The target is an AraC family transcriptional regulator from Cyanophyceae.

Target sequence: MKPKTIEKIYEARARLVAQLESPPSVLELAQQVGLCDRTLRRGFRELFGTSVIGYLTQQRLYQAKDLLSQGNYTVAEVANNVGYSHLGHFSAAFRKQFGVSPKQWMLSN

Starting minibinder sequence: NEEEEDDELMEELFIFLMHFFEVHDILQAIFRRLARSGRATPEDNRFFNRFYRRLRRIARIYLRIKRQVERRERRRRRRRQ

Folding the sequences together gives this model.
Amino acid sequence: MKPKTIEKIYEARARLVAQLESPPSVLELAQQVGLCDRTLRRGFRELFGTSVIGYLTQQRLYQAKDLLSQGNYTVAEVANNVGYSHLGHFSAAFRKQFGVSPKQWMLSN
Amino acid sequence: NEEEEDDELMEELFIFLMHFFEVHDILQAIFRRLARSGRATPEDNRFFNRFYRRLRRIARIYLRIKRQVERRERRRRRRRQ
């Protein structure tokens, strides 16, 4: 992979992390960094071991974990804050990544 | 000139952010191992959360500055046309 392409993929990661609550679409992200959609998708798998959407999900769940630890939010509020419209989907994804439900996390952390 | 200054600033910010991401990725791997072995404490988790908040803040700063540079580039192009 060319050095300039690697830089653009890292730029795309930075843009996602900066905008987790209201992220660009994969197509928009590719346009913002000057890559075609296929190159961006491949680059994320090669450099970060996951799809663009998978990476976004992973990062949103880390933000959710932090918010739950702060104690100022319900599980439903955290799910909405990190961009989930369905609480069940959030809880399942959180459990997959961290091994416990969001509620269990909040009660023991 | 302004264009050279913008290019230098963006390169420095990008390099700094990339190093921060590298440290974050290493920290995530370490804490994952600690959690799997039952050695992660609540304080370890709070430390990781604080570091993650810093990463996000730096990424937001980078994006804000990048947008400012992009606006200046667009103005420069329009003046040359």

All structures and binding effects described here are computed predictions that only experiments could confirm.

## Candidate 1: V23E

The substitution V23E, in the binder's first helix, is predicted to be severely damaging. Val23 has no stable contact with the target, yet with glutamate there the binder cannot be placed reliably. Contacts do not explain this; the valine may support the binder's own fold. The starting design remains the parent sequence.

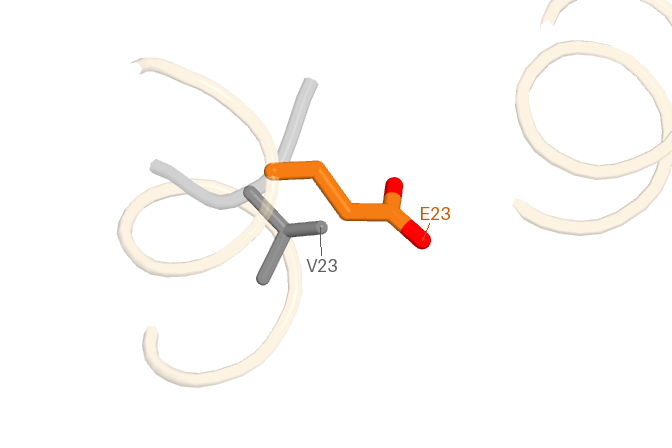
V23E overlaid on the parent's pose, with the old side chain gray and the new one orange; target residues, blue in other close-ups, are too distant to appear. In every panel, a dashed line is a polar contact in that particular model; the description keeps to bonds found in a majority of the models.

## Candidate 2: F21S

With F21S in the first helix, the candidate is expected to be a much weaker binder. Phe21 lies against the target's Arg13, Ala14 and Val17, whereas serine only grazes Arg13. The small polar side chain probably leaves this patch uncovered, and new contacts elsewhere do not compensate.

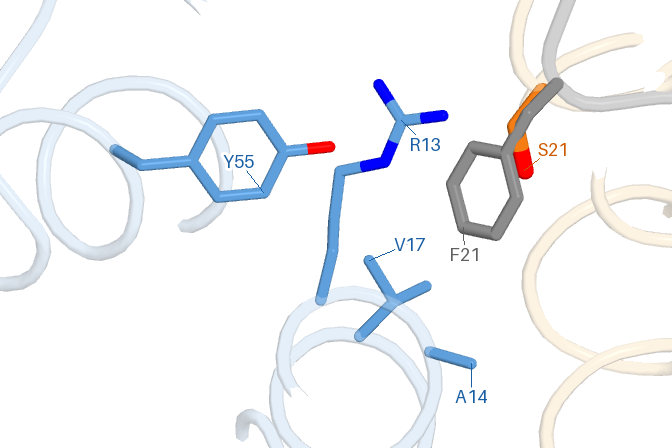
F21S beside the target's Arg13, Ala14, Val17 and Tyr55.

## Candidate 3: L63A

L63A, in the second helix, is strongly disfavored by the calculation. Leucine reaches the target's Arg15, Ala18 and Gln19, while alanine just brushes Ala18. Alanine suits a helix well, so the likely cost is the loss of buried nonpolar surface.

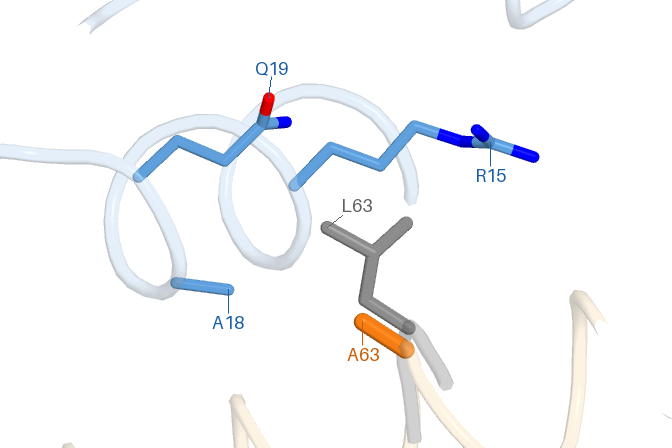
L63A with the target's Arg15, Ala18 and Gln19.

## Candidate 4: R32T

R32T, in the first helix, is predicted to be advantageous. Arg32 has no lasting partner on the target, but threonine hydrogen-bonds to the target's Tyr62. Nearby, binder Gln28 gains hydrogen bonds to target Gln59 and Tyr62, and binder Phe31 meets target Trp105, although binder Phe21 and Tyr52 give up some contact. A short polar residue seems to let this stretch settle against the target. This candidate becomes the parent sequence.

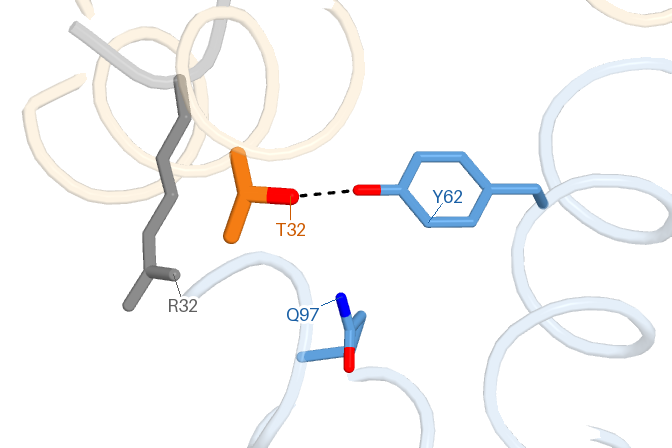
R32T near the target's Tyr62 and Gln97.

## Candidate 5: F31Y, A35V and L55Y

Combining F31Y and A35V in the first helix with L55Y in the second is expected to help. Phe31 touches the target's Lys65, Phe98 and Trp105; tyrosine concentrates on Lys65 and adds a hydrogen bond to it. Val35 covers target Phe98 and Trp105, where alanine hardly reached Phe98. Binder Tyr55 keeps leucine's contact with target Val17, leans on Arg13, and hydrogen-bonds to both Arg13 and the target's own Tyr55.

Added hydroxyls and fuller nonpolar packing could both contribute, though no single substitution can be credited. All three are carried into the parent sequence.

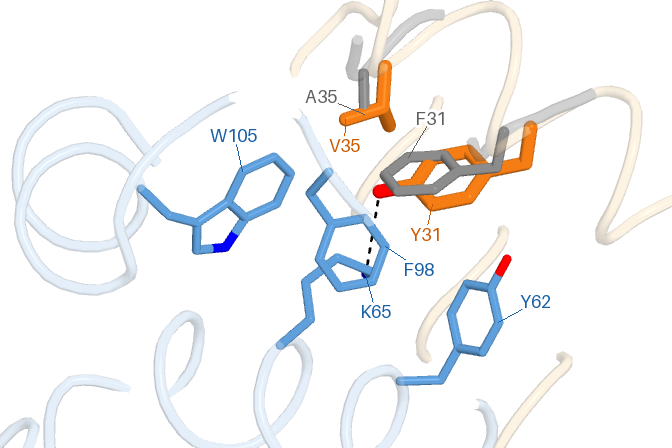
F31Y and A35V among the target's Tyr62, Lys65, Phe98 and Trp105.

## Candidate 6: F14L

F14L is expected to hurt considerably. From the first helix, Phe14 spans the target's Ile6, Glu7 and Tyr10, while leucine makes only glancing contact with Glu7. The binder's Glu11 also ends up near the like charge of target Glu7. Hydrophobicity alone appears insufficient here without the breadth of the ring.

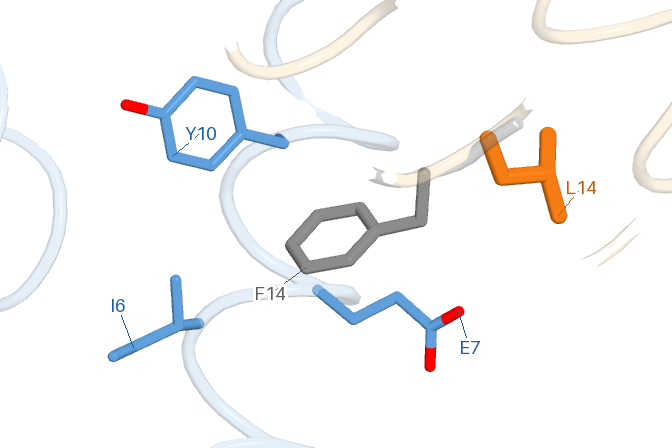
F14L next to the target's Ile6, Glu7 and Tyr10.

## Candidate 7: F21W, R56F and A59M

The combination of F21W with the second-helix substitutions R56F and A59M is heavily disfavored by the calculation. Trp21 keeps target Tyr10 and Ala14 but loses Arg13. Phe56 extends to target Gln59, Tyr62 and Gln63, but cannot make arginine's hydrogen bonds to the backbone of Val17 and Ala18. Met59 adds contact with target Ala18. Extra nonpolar contact may be a poor trade for those hydrogen bonds, though the individual effects cannot be separated.

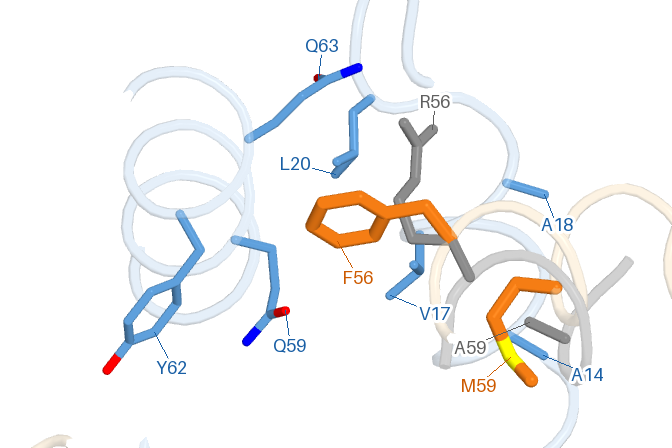
R56F and A59M with the target's Ala14, Val17, Ala18, Leu20, Gln59, Tyr62 and Gln63.

## Candidate 8: L17Q

The first-helix substitution L17Q is predicted to be highly damaging. Glutamine actually touches the target's Tyr10 more than leucine does, but binder Phe21 loses Tyr10 and binder Phe14 loses target Ile6. One reading is that leucine supports the neighboring aromatic rings, and that a polar amide disturbs them.

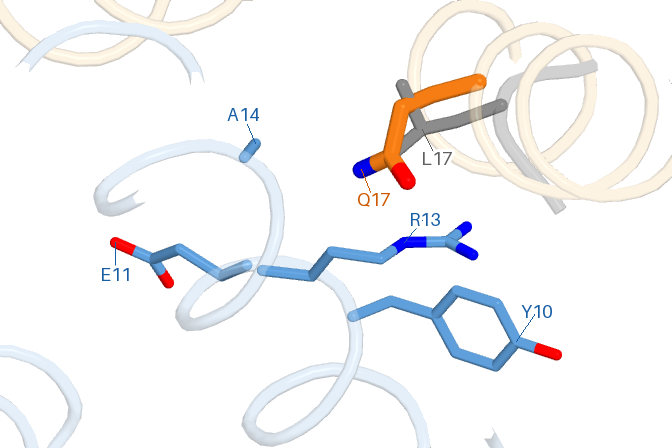
L17Q alongside the target's Tyr10, Glu11, Arg13 and Ala14.

## Candidate 9: V35L, N49R and Y52F

Together, V35L, N49R and Y52F are predicted to be tolerated, with essentially no change. Leu35 adds contact with target Lys65. On the second helix, Arg49 stays against target Asp66 but loses the hydrogen bond to Lys65, and Phe52 stays against target Tyr62 and Gln63 but loses the bonds to Gln59. Gains and losses may cancel, and the parent sequence is kept.

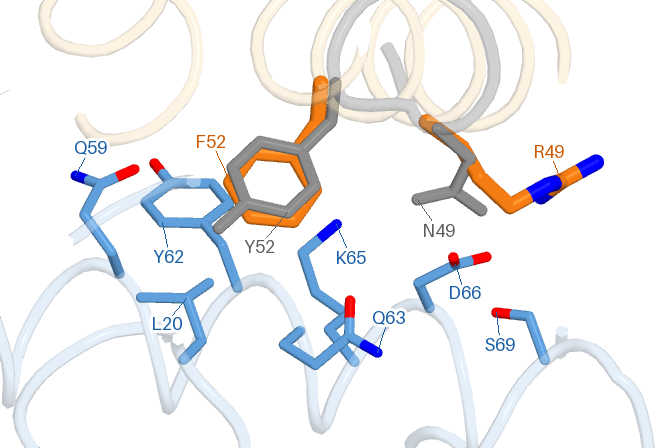
Y52F and N49R facing the target's Gln59, Tyr62, Gln63, Lys65 and Asp66.

## Candidate 10: R60K

R60K, in the second helix, is expected neither to help nor to hurt. Both side chains rest on the target's Ala18, and both offer a long aliphatic stem with a positive tip, which plausibly makes them interchangeable. The parent sequence retains Arg60.

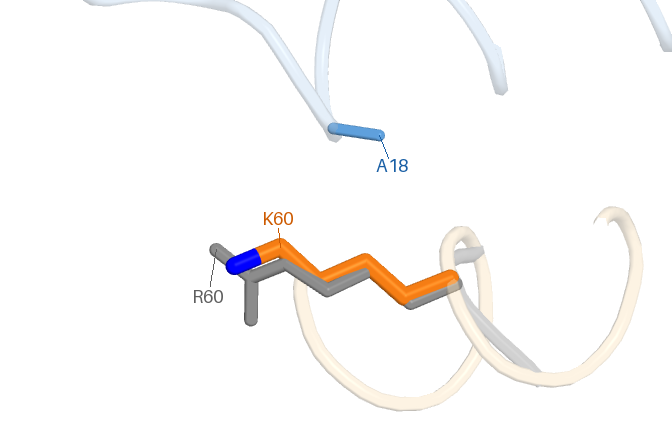
R60K beside the target's Ala18.

## Candidate 11: M18L, F21D and Y31M

The candidate carrying M18L, F21D and Y31M, all in the first helix, is expected to be a weaker binder. Leu18 preserves methionine's contact with target Tyr10. Asp21 forms a salt bridge with target Arg13 but lets go of Ala14, and Met31 scarcely reaches target Lys65, losing the hydrogen bond. The new charge pair apparently does not cover the combined losses.

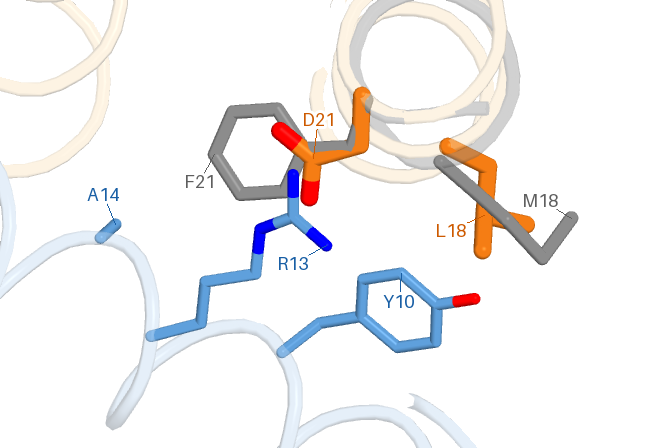
F21D and M18L with the target's Tyr10, Arg13 and Ala14.

## Candidate 12: D25E, Q28N and R36Q

D25E, Q28N and R36Q, along the first helix, are jointly predicted to be very damaging. Glu25 exchanges aspartate's salt bridge with target Arg13 for a hydrogen bond to target Tyr55. The shorter Asn28 no longer bonds to target Gln58 and Gln59. Gln36 still holds the target's Gln97 backbone and Phe98, but releases the Lys96 backbone. These polar contacts seem to depend on side-chain length, so even similar residues can be poor replacements.

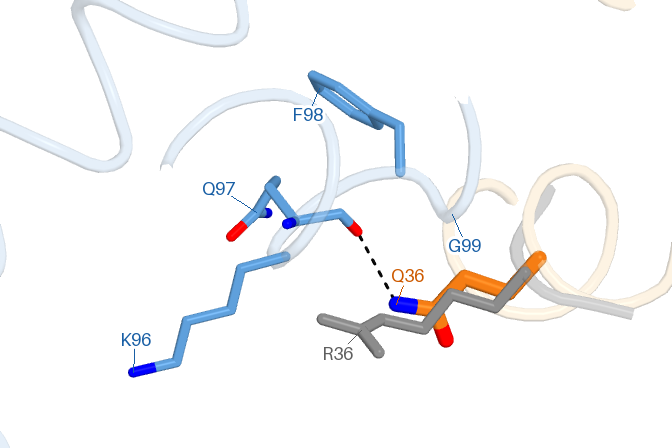
R36Q near the target's Lys96, Gln97, Phe98 and Gly99.

## Candidate 13: F21L, R36Y and R56Q

The calculation strongly disfavors the set F21L, R36Y and R56Q. Leu21 misses target Ala14. Tyr36 lies along target Gln97, Phe98 and Gly99 without arginine's hydrogen bonds to the backbone. Gln56 likewise loses its backbone bonds, keeping only contact with target Val17. Arginine is well suited to donating hydrogen bonds to backbone carbonyls, so removing both anchors is a plausible part of the cost.

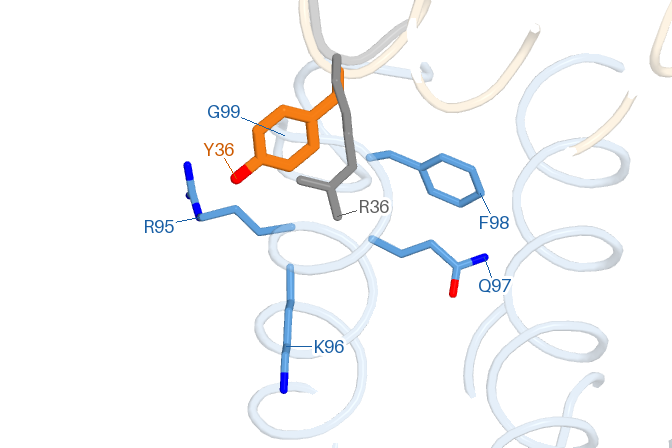
R36Y along the target's Arg95, Lys96, Gln97, Phe98 and Gly99.

## Candidate 14: F21N, Y31L and N49E

Introducing F21N, Y31L and N49E is expected to hurt badly. Asn21 loses target Ala14, and Leu31 only skims target Tyr62 and Lys65, with no hydroxyl to offer. Glu49 gains a salt bridge to target Lys65 and a hydrogen bond to Ser69, but sits close to the negative Asp66. Repulsion may offset that attraction, leaving the loss of both rings uncompensated.

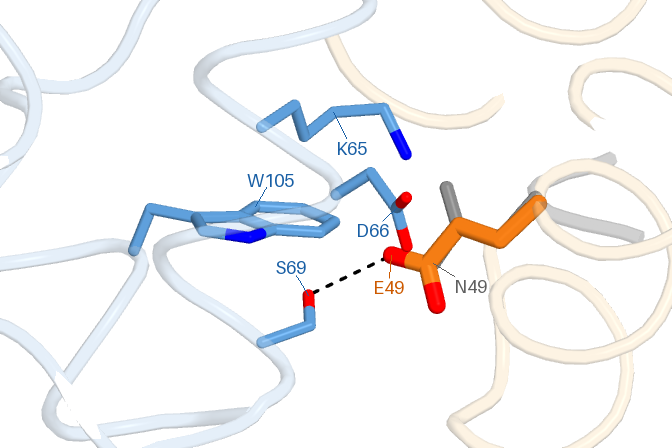
N49E among the target's Lys65, Asp66, Ser69 and Trp105.

## Candidate 15: F21I

F21I alone is expected to give a weaker binder. Isoleucine holds target Tyr10 and Arg13 but not Ala14, and the binder's Arg56 and Ala59 lose their packing against target Val17. The penalty is smaller than serine's in the earlier parent sequence, suggesting that nonpolar bulk does part of the ring's job.

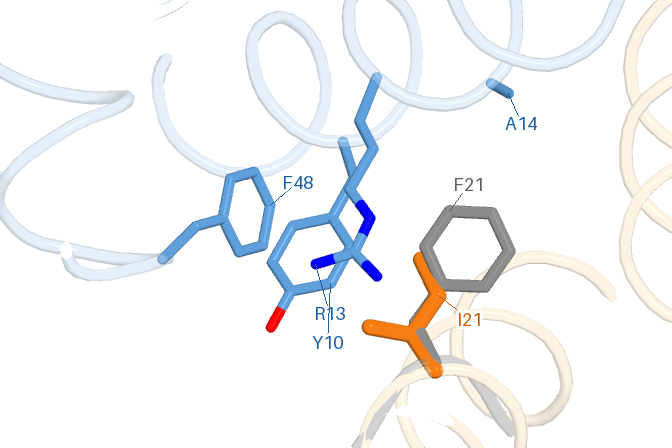
F21I with the target's Tyr10, Arg13, Ala14 and Phe48.

## Candidate 16: Y55R

In the second helix, Y55R is predicted to be severely damaging. Arginine hydrogen-bonds to the target's Tyr55 and Gln59, but abandons the tyrosine's contacts with target Arg13 and Val17. Binder Phe14, Phe21 and Leu63 each lose some of their packing too. The site seems to prefer a ring that supplies both a nonpolar face and a hydroxyl.

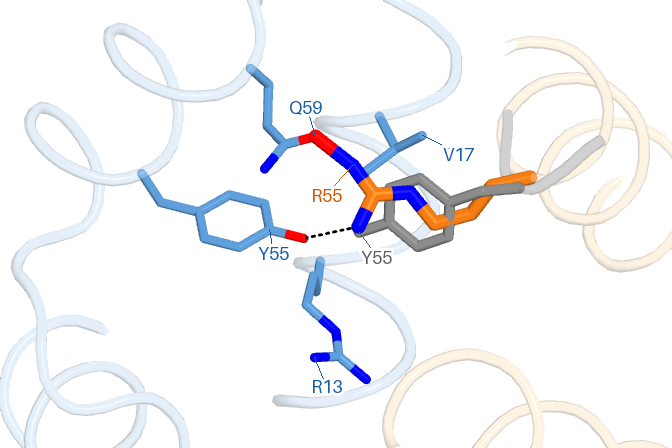
Y55R opposite the target's Arg13, Val17, Tyr55 and Gln59.

## Candidate 17: K66E

K66E, farther along the second helix, is sharply disfavored by the calculation. Lys66 lies against the target's Glu11 and forms a salt bridge with it; with glutamate, no dependable binding arrangement emerges. Reversing the charge probably turns attraction into repulsion.

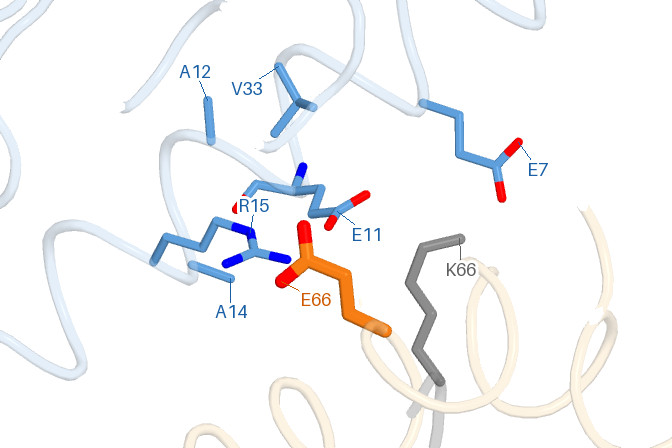
K66E overlaid on the parent's pose, near the target's Glu7, Glu11, Ala14 and Arg15.

## Candidate 18: D25K, Y31E and N49K

With D25K, Y31E and N49K, the candidate is expected to be a far weaker binder. Lys25 forfeits the salt bridge to target Arg13 and brings a like charge toward it. Glu31 pairs with target Lys65, while Lys49 stays against target Asp66 but loses its hydrogen bond to Lys65. The reversal at position 25 is a likely contributor, though it is not tested alone.

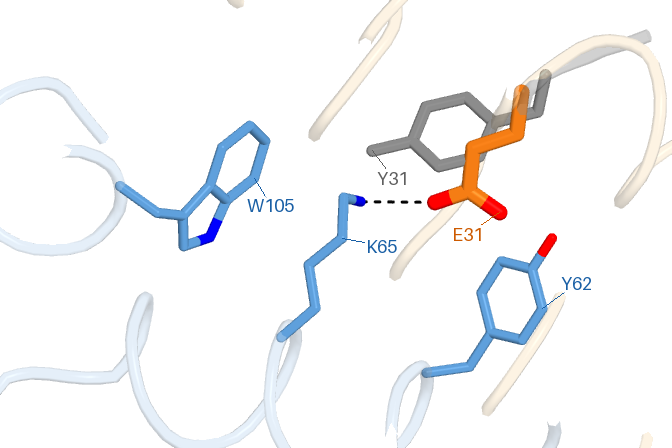
Y31E beside the target's Tyr62, Lys65 and Trp105.

## The resulting design and what the predictions favor

The best design is candidate 5, which carries R32T, F31Y, A35V and L55Y. It is expected to be a much stronger binder than the starting design, and its interface is modelled with confidence.

Final sequence: NEEEEDDELMEELFIFLMHFFEVHDILQAIYTRLVRSGRATPEDNRFFNRFYRRYRRIARIYLRIKRQVERRERRRRRRRQ

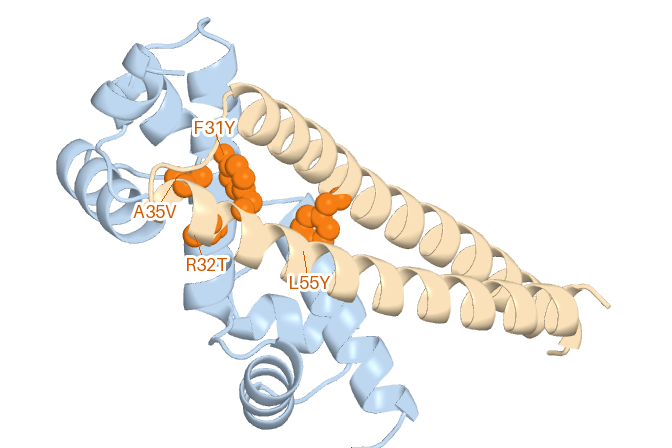
The final complex, with the target pale blue, the binder pale orange and the side chains that differ from the start as orange spheres.

The predictions favor a binder that covers the target helix running from Ile6 to Ala18 with well-fitted nonpolar side chains: phenylalanine at binder positions 14 and 21, tyrosine at 55 and leucine at 63. Around the target's Tyr62, Lys65, Phe98 and Trp105, they favor a small hydrogen-bonding threonine at 32, along with Tyr31 and Val35, whose support comes only from combined substitutions.

The favored polar contacts pair binder Lys66 with target Glu11 and, on less direct evidence, binder Asp25 with target Arg13. Grouped changes also suggest keeping the reach of the binder's Gln28, and of Arg36 and Arg56, which bond to the target's backbone. Position 60 accepts lysine as readily as arginine, and Leu35, Arg49 and Phe52 are tolerated as a set.

The predictions argue against shrinking the main nonpolar side chains, reversing paired charges, or exchanging the backbone-binding arginines for aromatic bulk. They also disfavor the polar replacements tried at binder Leu17 and Val23, which appear to matter despite having little or no contact with the target.